# Side-chain replacements in a minibinder against a DUF3168 protein

The target is a DUF3168 domain-containing protein from Erysipelotrichales, and the sequence used may be just one domain of it.

Target sequence: MLLGDIKQHLQTITECPDWSIGCIHSDQPKSIAVLGKQGVLQAAQSYEQSYASKTIELVIRWNEEAEAEQTAQQLYDFFLAQPDTIGTWNIVQCALPYDTPVNMQPLPDNGMEYHIEVMITYRKGE

Starting binder sequence: QRRRSRLRQAREFLEILAIFLEFYAERRRYDAANPDSPPNRGRRLRSFTTAQAVRILRRILRQ

Structure prediction before any mutation:
Amino acid sequence: MLLGDIKQHLQTITECPDWSIGCIHSDQPKSIAVLGKQGVLQAAQSYEQSYASKTIELVIRWNEEAEAEQTAQQLYDFFLAQPDTIGTWNIVQCALPYDTPVNMQPLPDNGMEYHIEVMITYRKGE
Amino acid sequence: QRRRSRLRQAREFLEILAIFLEFYAERRRYDAANPDSPPNRGRRLRSFTTAQAVRILRRILRQ
Repeated sequence: MLLGDIKQHLQTITECPDWSIGCIHSDQPKSIAVLGKQGVLQAAQSYEQSYASKTIELVIRWNEEAEAEQTAQQLYDFFLAQPDTIGTWNIVQCALPYDTPVNMQPLPDNGMEYHIEVMITYRKGE
Repeated sequence: QRRRSRLRQAREFLEILAIFLEFYAERRRYDAANPDSPPNRGRRLRSFTTAQAVRILRRILRQ
């Protein structure tokens, strides 16, 4: 399952003028970045034959506080609801380590930045 | 043939469960070592629950 598959699905549930993969577009007033996250758990996946796990981070940057929180909460709630599929991929579990989108430092223009970390376990090779 | 399928599913369940348990344990260790970092502000760690384990098992058994 590619970061692009995740981004494409999230674009159907959240309106945003700027989406990125693998980088943050800090020059945009409203942006959502989909980042791959390396971690200890990636090394543990070598034994899987039918399933894989991917840890991602969403970075929601908005120039308006209430909209930033609302957008981040919408994306968080999508994973919390434990979707059966993302794109064409069959999902086993979405693991959310925190109970809310993580609020980062305020942006200079009264904007906000929220992070959502999720580990997605999905069926391989279908 | 069904017995072999069930043994594989049981192994897969235990493997996936181990990954999720380690995921939460690592985050707990990280937060304990980094109490003042920006990722810690305004949030609480979630725990792995029985409901999550049951969902994982049900989704594996759908095959």

The site is a face of β-strands and their neighbouring loops. On the target, the strands present Y51, V92, Q93, A95, M119 and T121, bordered by one loop around D84 and another running from L96 to Q105. The 63-residue binder lays two helices and their connecting loop across this surface.

All structures and changes in binding described here come from computation, not experiment. Each variant is made from the running best and compared with it, and replacement positions always refer to the binder.

## R to W at position 43

Replacing R with W at position 43 leaves the ranking about the same. In the binder's loop, arginine lies against target Y98 and V102, while tryptophan lies against T100, V102 and N103. The ring seems to trade one patch of surface for another, and the starting design remains the running best.

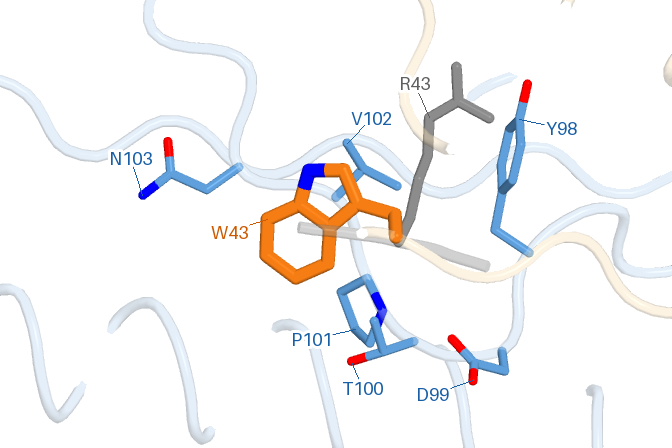
R to W at position 43 near target Y98, T100, V102 and N103, with the old side chain gray, the new one orange and target residues blue. Dashes in these pictures mark polar contacts in a single prediction; the text counts only contacts that most of the models share.

## I to V at position 19, D to R at 31, R to A at 43

With I to V at position 19, D to R at 31 and R to A at 43, the binder is predicted to bind more tightly. In the first helix, the smaller V19 keeps target M119 but lets go of Y47, and R31 gives up the aspartate's hydrogen bond to target Y98. A43 still touches Y98, now joined by binder P39, while binder F23 leaves target L41.

Shortening residue 43 may let the loop settle around Y98, but no single replacement can be credited. All three are carried forward in the new running best.

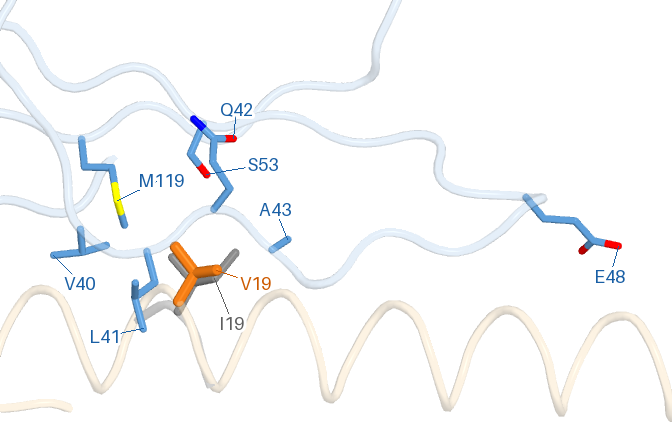
I to V at position 19, with target L41, S53 and M119 among the residues shown.

## E to D at position 12

Changing E to D at position 12 makes no appreciable difference to the ranking. Both acids rest against target Y51 from the first helix, so the shorter one apparently reaches far enough. E12 stays.

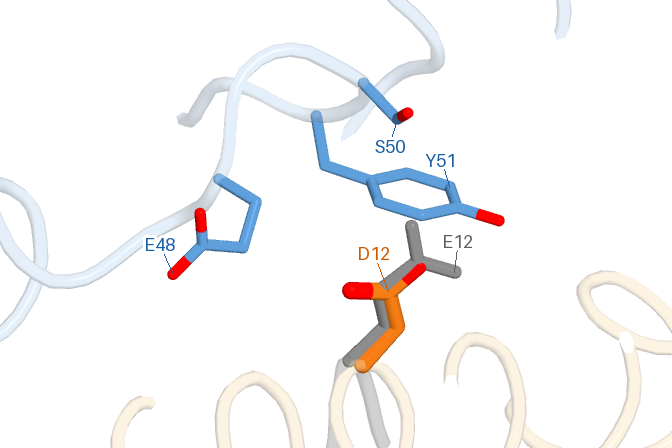
E to D at position 12 beside target E48, S50 and Y51.

## R to W at position 44

The variant with R to W at position 44 ranks far worse. In the running best, this loop residue touches target D99 and hydrogen-bonds to it through its own backbone. With tryptophan, the binder cannot be placed reliably.

Tryptophan has the same backbone groups, so the bonds alone do not explain this. A bulky ring may disturb the loop's shape, or the positive charge may matter beside the acidic D99.

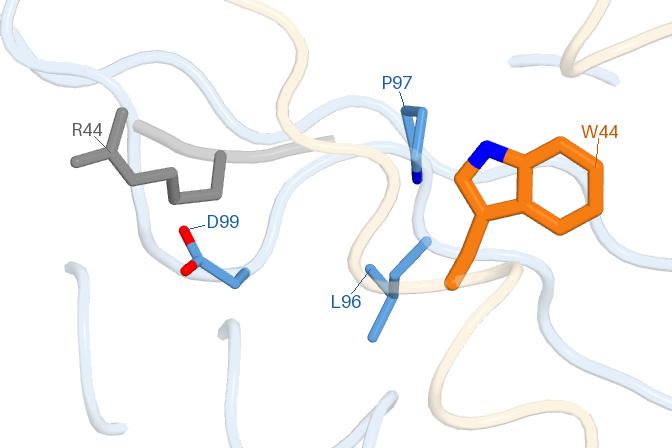
R to W at position 44 near target L96, P97 and D99, with the variant laid onto the earlier pose.

## E to K at position 12, R to Y at 41, R to H at 59

Together, E to K at position 12, R to Y at 41 and R to H at 59 rank far worse, and the binding position becomes uncertain. Beforehand, E12 touches target Y51 and R41 hydrogen-bonds to the backbone of target M104. From the second helix, R59 forms a salt bridge with target D84 and hydrogen bonds to the backbone of Q82, P83, I91 and V92.

Histidine is shorter and usually uncharged, so it is unlikely to reproduce that network. It is a plausible cause, though the other replacements may contribute.

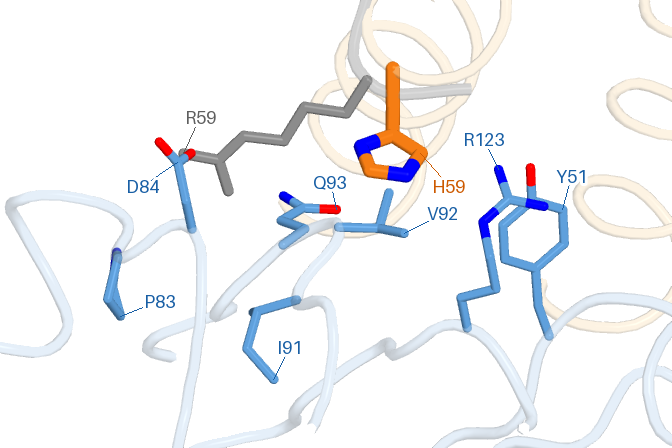
R to H at position 59 near target P83, D84, I91 and V92.

## Y to K at position 24, A to E at 43, R to Y at 55

Predicted binding is much weaker with Y to K at position 24, A to E at 43 and R to Y at 55. Y24 sits against target A95, whereas lysine only grazes L96 and P97. E43 moves from target Y98 to T100 and V102, and binder R46 loses its hydrogen bond to the target's L96 backbone.

Y55 keeps the contact with target Q82 and adds a backbone hydrogen bond there, and binder I16, Q52 and I60 gain contacts too. These gains do not rescue the variant. Losing aromatic cover over A95, or bringing an acid near D99, could outweigh them.

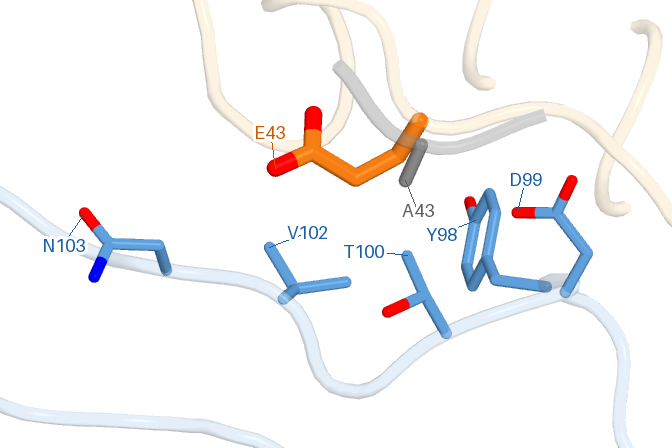
A to E at position 43 beside target Y98, D99, T100 and V102.

## R to Y at position 4, Y to V at 24, R to F at 44

Combining R to Y at position 4, Y to V at 24 and R to F at 44 gives a far worse ranking, with no dependable model of the complex. R4 has no lasting target contact to lose, but Y24 covers target A95 and R44 holds D99. An aromatic at 44 echoes the tryptophan result, although shrinking residue 24 could also be responsible.

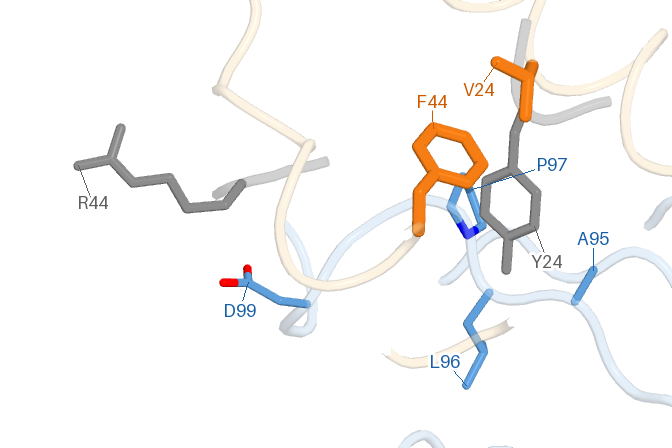
R to F at position 44 and Y to V at 24 near target A95, P97 and D99, with the variant laid onto the earlier pose.

## E to S at position 15, E to Y at 26, R to N at 62

The binder ranks far worse with E to S at position 15, E to Y at 26 and R to N at 62. Both glutamates only skim the target. S15 now hydrogen-bonds to the target's S50 backbone, and Y26 reaches V40, T55, A95, P97 and M119 while hydrogen-bonding to E117.

However, the whole binder shifts. Its E12 and I16 leave target Y51, I16 also leaves T121, and V19 moves onto both. N62 loses arginine's salt bridge to target D84. The tyrosine may gain its contacts by displacing the helix, but its effect cannot be separated from the others.

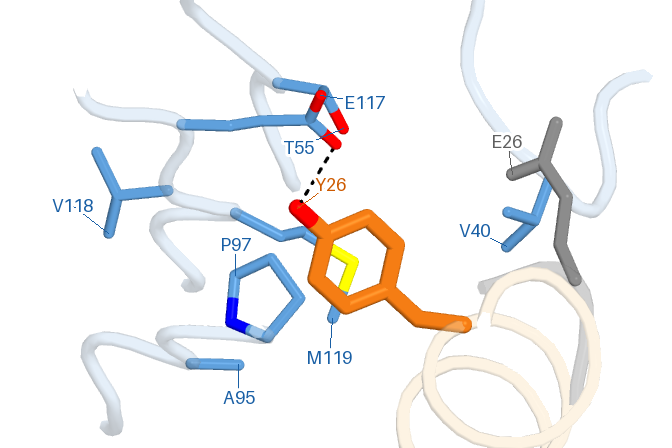
E to Y at position 26 among target V40, T55, A95, P97, E117 and M119, with the old binder laid onto the new pose.

## R to F at position 46

Replacing R with F at position 46 is predicted to make the binder bind more weakly. Both loop residues lie along target L96 to D99 and pair backbone to backbone with P97. Phenylalanine additionally reaches target L80 but cannot make arginine's hydrogen bond to the L96 backbone. That bond, and perhaps the charge near D99, appears to be worth more than extra hydrophobic contact.

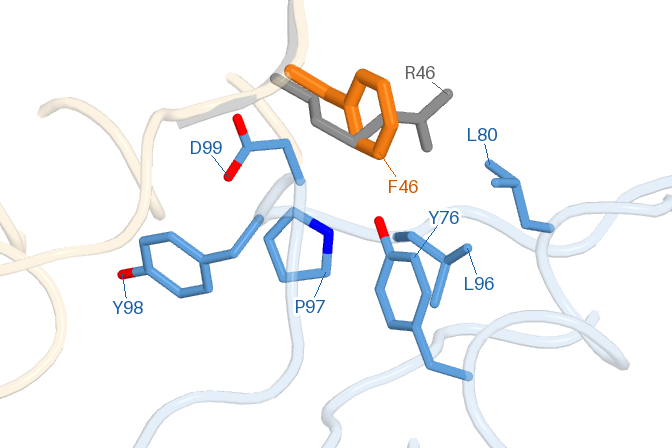
R to F at position 46 beside target L80, L96, P97, Y98 and D99.

## R to Q at position 4

The ranking holds steady with R to Q at position 4. Neither residue maintains contact with the target from this early part of the first helix, and R4 is retained.

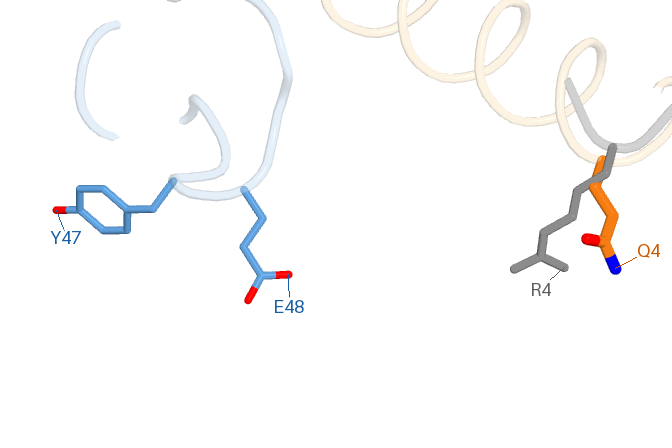
R to Q at position 4, shown with target Y47 and E48.

## R to L at position 46, R to N at 55, R to M at 59

A variant carrying R to L at position 46, R to N at 55 and R to M at 59 ranks far worse and has no trustworthy placement. It removes the arginines that bond to the target's L96 backbone, rest on Q82 and bridge to D84, respectively. Leucine and methionine keep some hydrocarbon bulk but cannot donate side-chain hydrogen bonds. Both ends of that polar anchoring may be lost at once, though the individual costs are unknown.

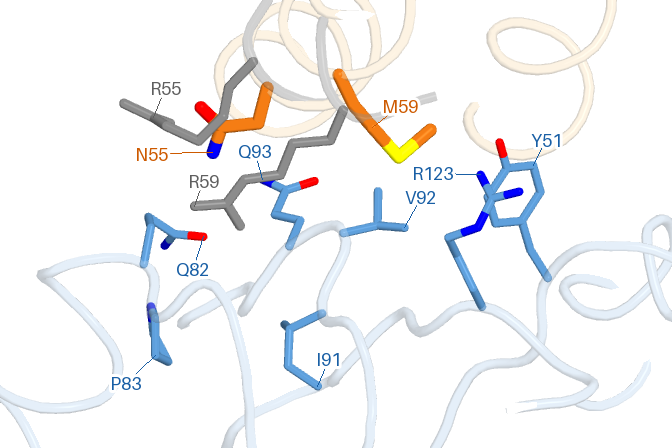
R to M at position 59 and R to N at 55 near target Q82, P83, I91 and V92.

## F to H at position 20

With F to H at position 20, the binder is predicted to bind more tightly. Phenylalanine in the first helix touches target Q93, A95 and M119, and histidine keeps Q93 and M119. In the second helix, binder Q52 gains a hydrogen bond to target Q93 and I60 meets Y51.

A smaller, more polar ring may suit the neighbouring glutamine and let the second helix sit closer. This variant becomes the running best.

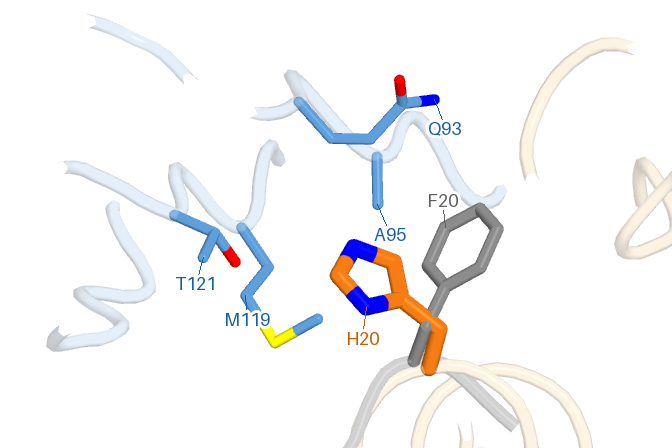
F to H at position 20 among target Q93, A95, M119 and T121.

## I to V at position 16

Going from I to V at position 16 leaves predicted binding essentially unchanged. Either branched side chain reaches target Y51 and T121. Binder V19, H20 and R55 pick up contacts with target L41, T121 and Q93, respectively, without a clear benefit, so I16 stays.

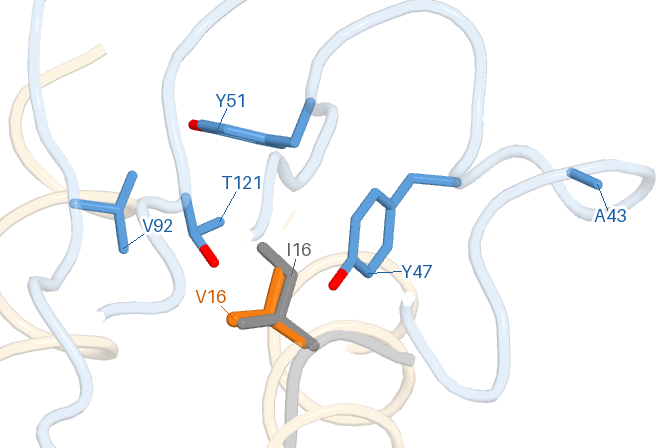
I to V at position 16 beside target Y51, V92 and T121.

## L to P at position 45

The variant with L to P at position 45 ranks about level with the running best. Leucine leans on target Y98, while proline merely brushes P97 and Y98. This side-chain contact seems dispensable, but the replacement is not adopted.

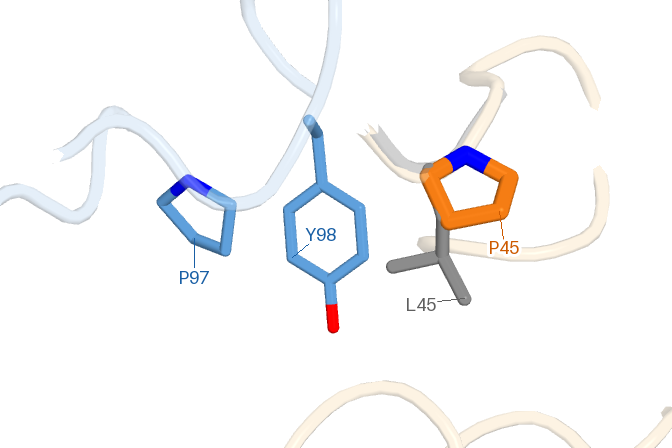
L to P at position 45 next to target P97 and Y98.

## Q to H at position 1, L to P at 45, Q to T at 52

Little changes in the ranking with Q to H at position 1, L to P at 45 and Q to T at 52. Residue 1 stays clear of the target, and P45 again loosens contact with target Y98. T52 touches target Q93 without glutamine's hydrogen bond, while binder R55 forms one there, possibly compensating. None is kept.

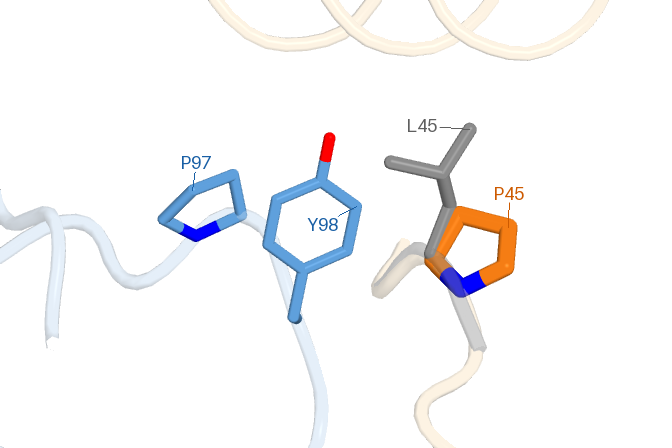
L to P at position 45 in this combination, with target P97 and Y98.

## Q to H at position 1, I to V at 16, E to R at 22

Predicted binding is much the same with Q to H at position 1, I to V at 16 and E to R at 22. H1 makes no stable contact, and V16 keeps target T121 but loses Y51. Where E22 rests on target V40, arginine just skirts V40 and L41, and binder V19 gains L41. These small exchanges leave the running best in place.

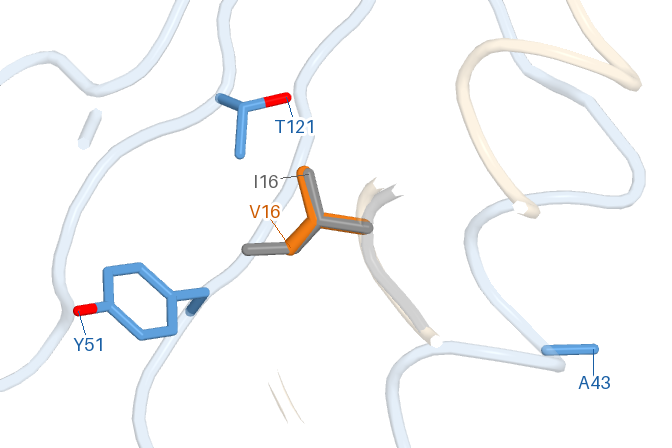
I to V at position 16 in this combination, with target A43, Y51 and T121.

## Q to H at position 1, E to R at 22, L to P at 45

Q to H at position 1, E to R at 22 and L to P at 45 together rank neither clearly better nor worse. H1 remains free, R22 gives up target V40, and P45 only brushes P97 and Y98. Binder R8 gains a hydrogen bond to target S50, and R44 adds contact with D99. The charge reversal at 22 again seems tolerated, and the running best stands.

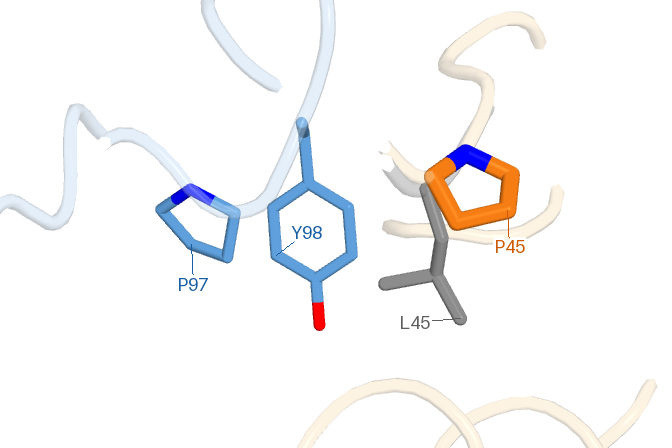
L to P at position 45 in this variant, beside target P97 and Y98.

## The resulting design and what the target wants

The overall best carries I to V at position 19, F to H at 20, D to R at 31 and R to A at 43. It ranks far better than the start, and its interface is predicted with confidence.

Final binder sequence: QRRRSRLRQAREFLEILAVHLEFYAERRRYRAANPDSPPNRGARLRSFTTAQAVRILRRILRQ

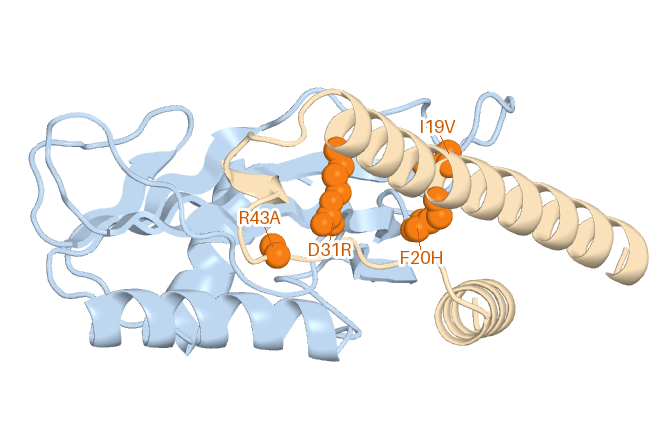
The final complex, with the target pale blue, the binder pale orange and side chains that differ from the start as orange spheres.

The predictions favor a first helix with modest hydrophobic side chains at 16 and 19, covering target Y51, T121 and M119. They prefer histidine to phenylalanine at 20, beside target Q93. Binder F23 and Y24 cover the target's A95 to P97 stretch, and R27 pairs with E117, although none of these three is tested alone.

In the binder's loop, the predictions favor arginine at 44 and 46, against the target's L96 to D99 segment. Aromatic replacements at either position rank worse even on their own. In the second helix, R59 and R62 at target D84 and R55 at Q82 look worth keeping, though that evidence comes only from combined replacements.

Binder positions 1, 4, 22 and 45 tolerate the replacements tried. The changes to avoid are those that trade an arginine's hydrogen bonds for hydrophobic bulk, or add contacts while shifting the first helix out of place.